# Reshaping a helical minibinder against GemA

The starting design was a 65-residue minibinder that laid two helices across a largely helical face of the bacterial regulatory protein GemA.

Target sequence: MQGSQGKDFARKKDLAIIHAAKKRMGLDDESYRDLLEGVTSKGGTKQGKRSAADLTASERQAVIAEMERLGGQTAPRLKGKRIQPADERAPLLSKVYALLYHLDLSIEYALGILKQMFKDKAPARLEWANSSQLHKLVAALEYHKKRSAAKQ

Starting binder: NNEEEIREELMEMIGFIGELIRKAQEIVRSGGMDLKELRETLKTLEEAMIAAETLIEMLEREEAQ

Structure prediction before any mutation:
């Protein structure tokens, strides 16, 4: 135990939070690296940073804040509601159901799209999909809707 | 290179998990009077375990390239 460096412990805790948040948000690796780069390039870094290990303390706090804004809004400020899906997930899931109803498509069809996109990482149930998966599913269904309309 | 960086992060996270386990043991050994600190430590441990799983998944994807 290194006993005398609270900064080292705090850094490791921040890294744990960031990586755990990546998983809860369902960010794919490139989206995650893009988020890190986008947040850190605003600090005057020419290229921005794409690895959490390279972040300064202030950069880690900025990344955590941005992740909370994008996908973790309900988790940190709604402790008693952590058993609920993230706020972003609920609207996305509702939009998926509405699109499926509009297009007269089944839930199995939507799960098939997710299986094609994510293979072994695809959810077995639609309500288990993370925010990133739901965003991509919505995009696929919107494209389907656009193609069907153009055909008519 | 991304694979080496992810591997280093994973090693560091595993080390952190060990630190958290030792911290939890010390809290209990000291009489267990600070159950709030113990719960906070175990919550951080849970986060670290999830983070390690994330890093494993990232490493697996890098090795597939």

The binder's first helix rested against target F9, K12, L15 and A16, and its second ran from target K13 past H19 and K23 to D29. Nothing here draws on binding measurements; every structure and outcome was predicted. Each design made its changes to the binder that was then the running best.

## E9->K, I50->W and E62->D

With E9->K, I50->W and E62->D, the prediction was a large regression from the running best. No reliable pose emerged. Binder E9 had hydrogen-bonded to target H19 and the backbone of A53, I50 had packed against target A20 and K23, and E62 had sat near target D29. Charge reversal or tryptophan's bulk could have been responsible, but the changes could not be separated.

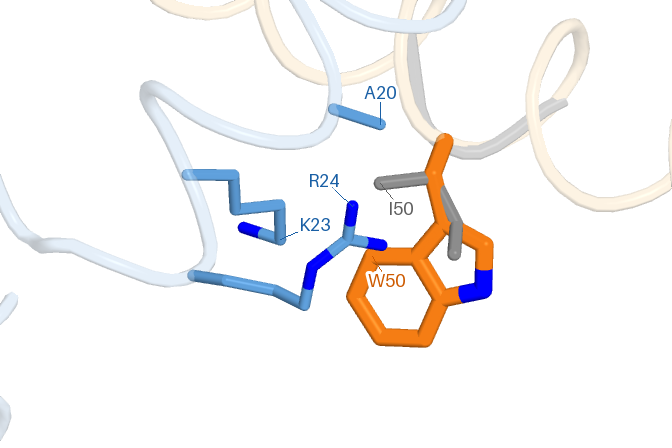
I50->W near target A20, K23 and R24, with the variant laid onto the earlier pose; old side chains are gray, new ones orange and target residues blue. Here and below, any dashes link polar atoms that lie close in one sampled model; the text follows the consensus of the predictions, so the two can differ.

## E57->D

When E57->D went ahead, the running best was roughly matched in predicted binding, and stayed in place. The shorter acid on the second helix still formed the salt bridge to target K23, probably helped by lysine's flexibility.

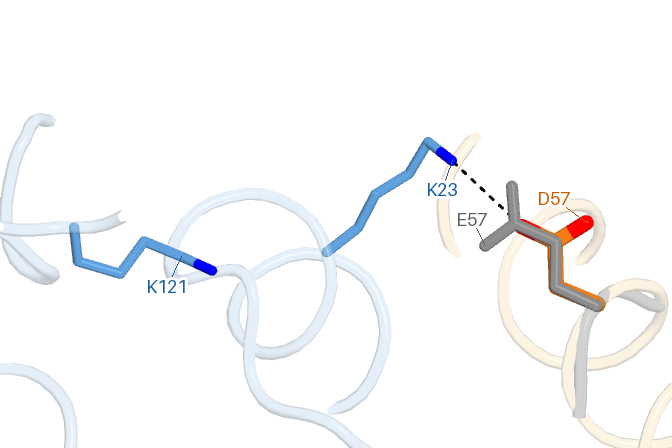
E57->D with target K23 and K121.

## T44->I

Once T44->I was made, predicted recognition of the target continued essentially unaltered, so the change was set aside. Threonine and isoleucine both packed against target K13; the greasier side chain found no new partner.

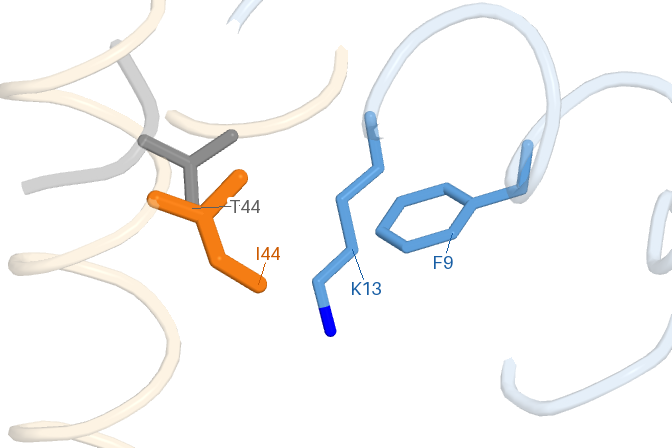
T44->I with target F9 and K13.

## R61->E

The binder bearing R61->E was predicted to stick worse than the running best. Arginine, late in the second helix, had formed a salt bridge with target D29, despite lying near the positive K22. Glutamate instead pressed a like charge against D29, which probably outweighed a new contact between binder K43 and target P76.

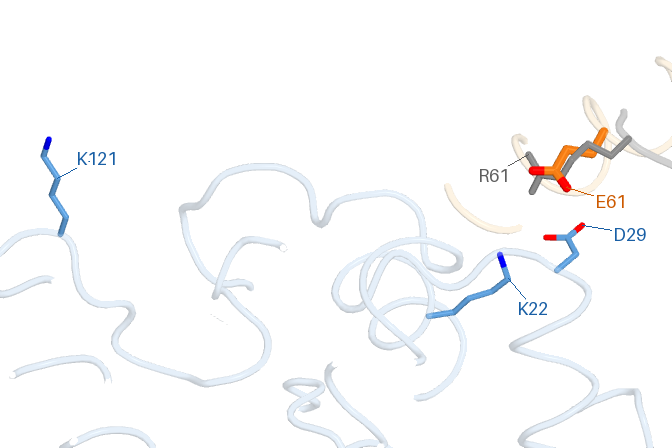
R61->E with target K22, D29 and K121.

## E12->R

E12->R brought a steep predicted regression. The model could no longer place the binder with confidence. Glutamate on the first helix had formed a salt bridge with target R11 and packed against K12, so arginine presumably met repulsion from both.

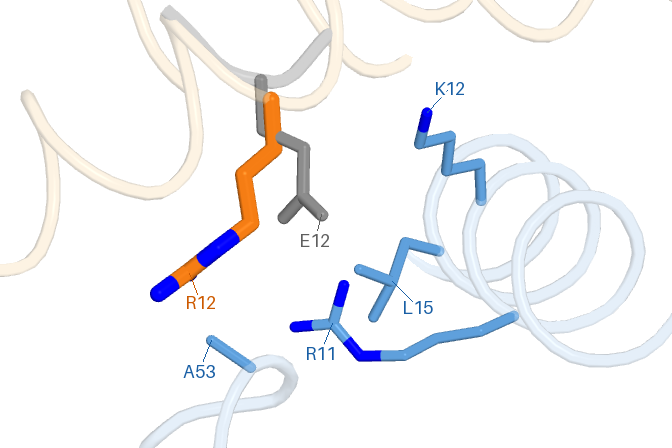
E12->R near target R11, K12, L15 and A53, with the variant laid onto the earlier pose.

## A51->R

After A51->R, the running best remained by far the better predicted binder. No dependable pose was found. The binder's alanine had nestled against target A16 and H19, where the helices probably approached too closely to admit a long, charged side chain.

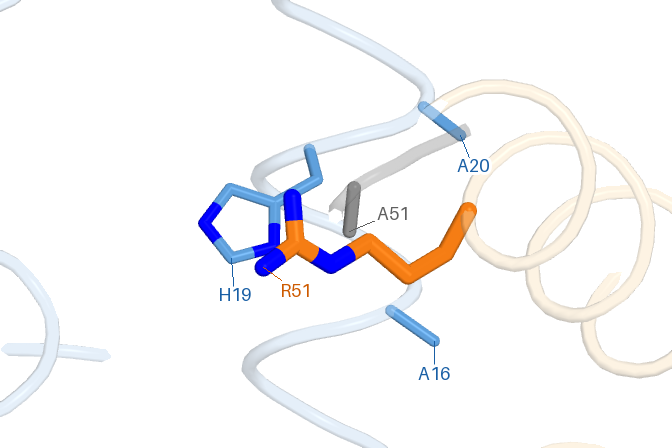
A51->R with target A16, H19 and A20.

## E12->D, M13->F and T44->I

With E12->D, M13->F and T44->I, predicted recognition deteriorated sharply. The binder's placement became uncertain. T44->I had been harmless alone, which pointed toward the first helix: aspartate might have fallen short of target R11, or a rigid ring might not have fitted where methionine had met target L15 and A16.

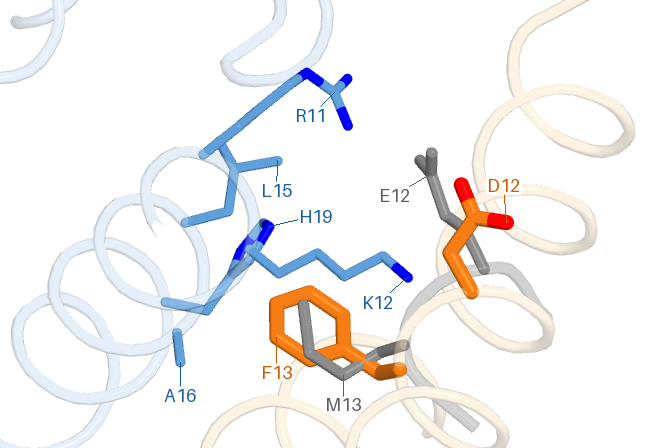
M13->F and E12->D with target R11, K12, L15, A16 and H19.

## T54->D

The binder carrying T54->D was predicted to hold the target better, and became the running best. Threonine, midway along the second helix, had hydrogen-bonded to the backbone of target H19 and packed against H19 and K22. Aspartate hydrogen-bonded to H19, packed against target K22 and K23, and added a salt bridge to K22. An acid seemed well suited to this basic patch. Binder E62 also lost its unfavorable proximity to target D29.

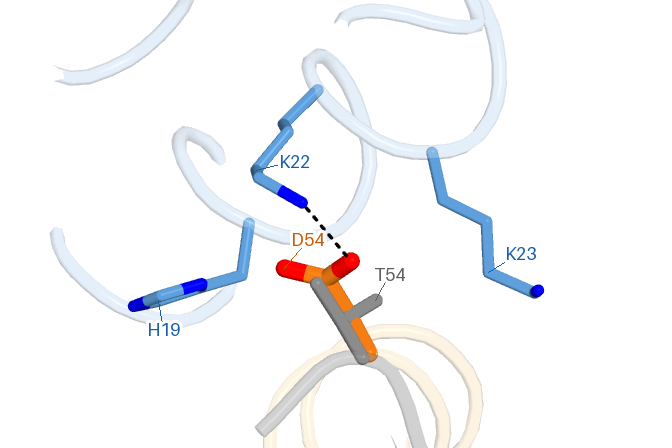
T54->D with target H19, K22 and K23.

## E12->L, T44->I and E47->Y

E12->L, T44->I and E47->Y together gave a predicted improvement, and all were carried forward. Leucine gave up the salt bridge to target R11 and packed against K12, while isoleucine kept the contact with target K13. Tyrosine traded a salt bridge to target R24 for packing against A16, I17, A20 and P76. Covering that nonpolar surface plausibly repaid the lost charge pairs, though the tyrosine was never tested alone.

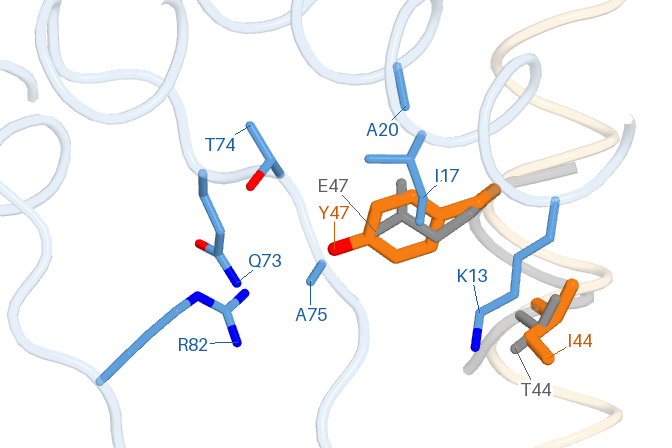
E47->Y and T44->I with target K13, I17, A20, Q73, T74, A75 and R82.

## E19->L, L20->M and E57->K

When E19->L, L20->M and E57->K went in, the running best stayed far ahead in predicted binding. The model settled on no trustworthy arrangement. Binder E19 and E57 had formed salt bridges with target K12 and K23 respectively, and L20 had packed against target F9. Removing both acids, and offering a lysine to a lysine, was a likely but unproven cause.

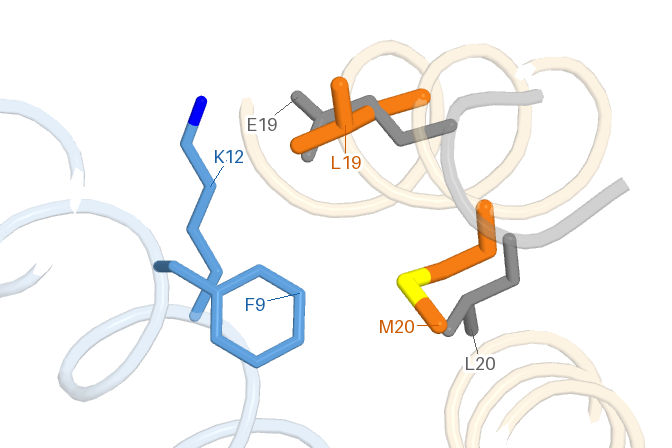
E19->L and L20->M with target F9 and K12.

## K23->M

With K23->M, predicted recognition stayed about level, and the change was not kept. The binder's lysine, on the first helix, had only grazed target F9, whereas methionine packed against the ring. Meanwhile binder Y47 lost contact with target A20, perhaps offsetting the gain.

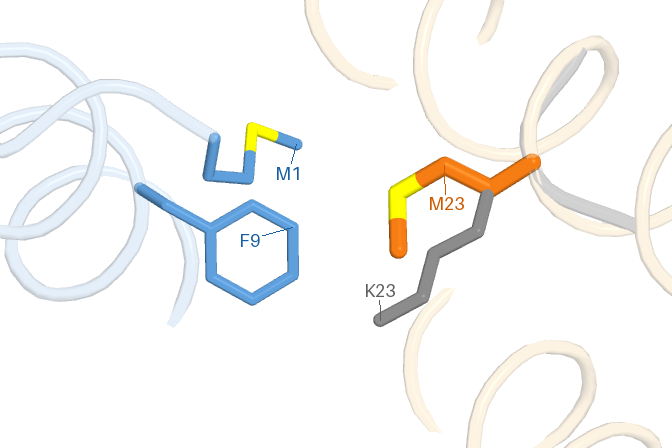
K23->M with target M1 and F9, with the old binder laid onto the new pose.

## E5->K, M11->E and K23->M

The binder bearing E5->K, M11->E and K23->M was predicted to stick better, and took over as the running best. Binder E5 had scarcely reached target S51; lysine packed against it and formed a salt bridge with target D54. Binder position 11 made no lasting contact either way, and M23 again met target F9. Nearby, binder N2 gained packing against target R33, and E9 a hydrogen bond to the backbone of target A52. Since K23->M alone had been neutral, the new charge pair was the likeliest contributor, though it was not isolated.

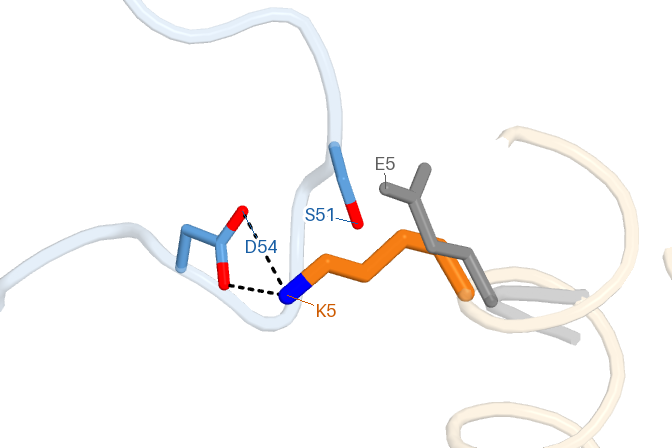
E5->K with target S51 and D54.

## L12->Y, F16->M and E40->W

L12->Y, F16->M and E40->W produced a large predicted regression. Leucine had by now only brushed the target, whereas tyrosine packed against and hydrogen-bonded to target R11. Methionine kept phenylalanine's partners, target F9, K12 and K13, and binder position 40 stayed clear of the interface. Binder M23 lost target F9, and Y47 lost target A16. Packing may have loosened, but these contacts did not fully explain so large a drop.

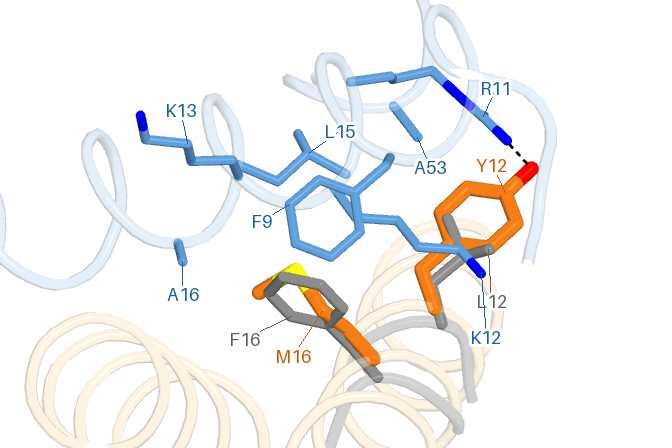
F16->M and L12->Y with target F9, R11, K12, K13, L15, A16 and A53, with the old binder laid onto the new pose.

## N2->S, Q25->I and M58->E

After N2->S, Q25->I and M58->E, the running best remained the better predicted binder. Serine lost asparagine's contact with target R33, and binder position 25 had no stable partner before or after. Methionine had packed against target K22, D29 and Y32; glutamate formed salt bridges to K22 and R33, but lost Y32 and brought a like charge to D29. The pose shifted, drawing binder K43 and Y47 to target P76 and A75, and I44 away from target F9. The new salt bridges apparently could not cover the combined losses.

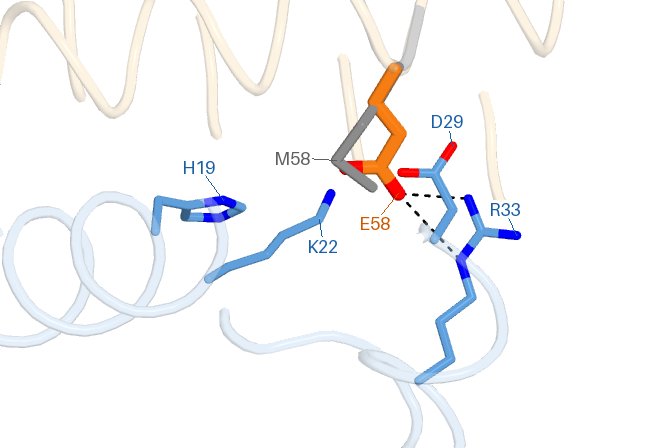
M58->E with target H19, K22, D29 and R33, with the old binder laid onto the new pose.

## F16->Y

Once F16->Y was made, predicted recognition deteriorated. Tyrosine still packed against target F9, K12 and K13, but binder L20 and I44 both lost F9, and E9 lost its bond to the backbone of target A52. Although binder M58 gained target H19, the added hydroxyl seemed to unsettle the cluster around F9.

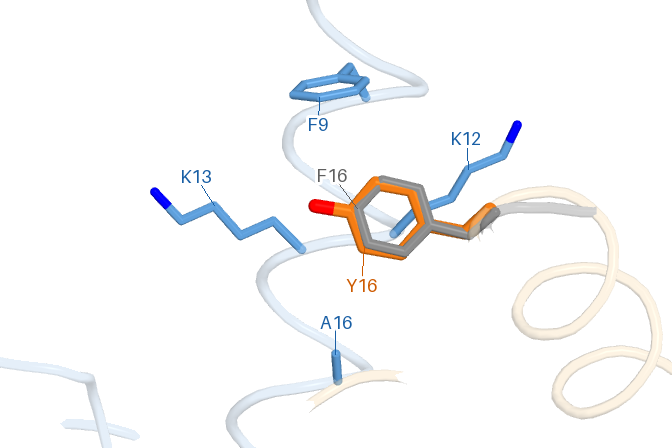
F16->Y with target F9, K12, K13 and A16, with the old binder laid onto the new pose.

## D54->I

The binder carrying D54->I was predicted to hold on worse than the running best. Isoleucine packed against target H19 and K23 but could supply neither the hydrogen bond to H19 nor the salt bridge to K22. Binder E9 also lost a hydrogen bond to target S51, and M58 lost target D29. Aspartate had now outdone both threonine and isoleucine, suggesting that charge mattered here.

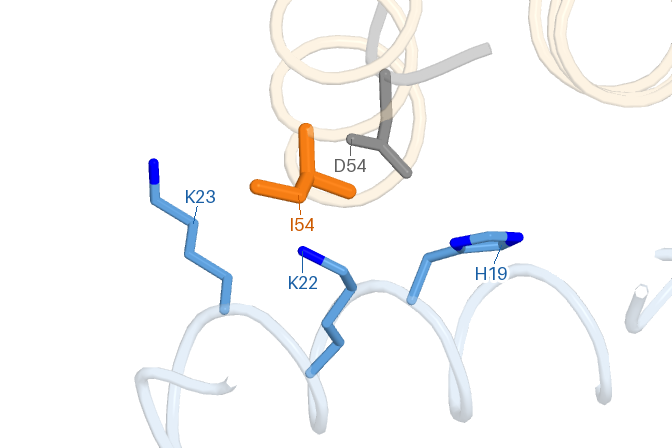
D54->I with target H19, K22 and K23.

## Y47->W

Y47->W left predicted binding about where it was, and tyrosine stayed. Tryptophan kept target A16 and I17 and also reached K13, A75 and P76, while binder E9 lost its bond to the backbone of target A52. The broader footprint brought no evident benefit.

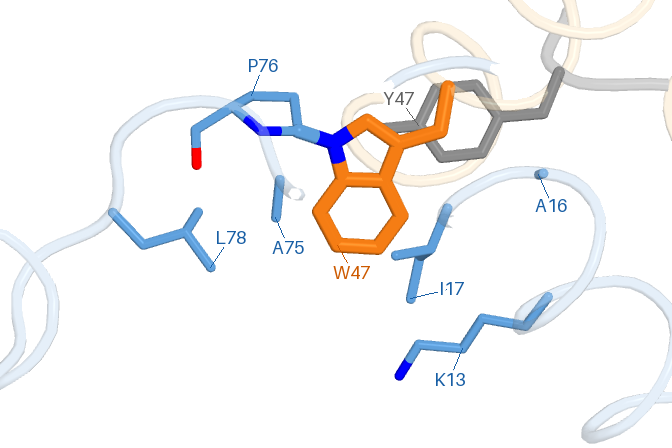
Y47->W with target K13, A16, I17, A75, P76 and L78.

## What the predictions favored

The best design overall carried E5->K, M11->E, E12->L, K23->M, T44->I, E47->Y and T54->D. It was predicted to bind far better than the start, with a confidently modelled interface.

Final binder: NNEEKIREELELMIGFIGELIRMAQEIVRSGGMDLKELRETLKILEYAMIAAEDLIEMLEREEAQ

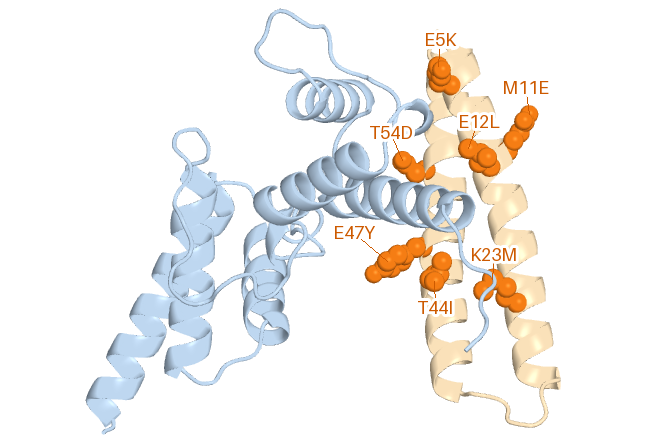
The final complex, with the target pale blue, the binder pale orange and side chains that differ from the start as orange spheres.

The predictions favored a nonpolar core bordered by matched charges. Binder F16, supported by L20, M23 and I44, enclosed target F9. A small residue suited binder position 51, against target A16 and H19, and either tyrosine or tryptophan served at 47, over target A16 and I17. The best design also retained binder M13, I50 and M58 for packing, and E9 for hydrogen bonds.

Around that core, the clearest preferences were for aspartate at binder position 54, facing target H19 and K22, and arginine at 61, facing target D29. Less directly, the predictions supported acids at binder 19 and 57, facing target K12 and K23, and lysine at 5, facing target D54. They disfavored arginine at binder 12 or 51, an acid at 61, a hydroxyl on the ring at 16, and isoleucine in place of the acid at 54.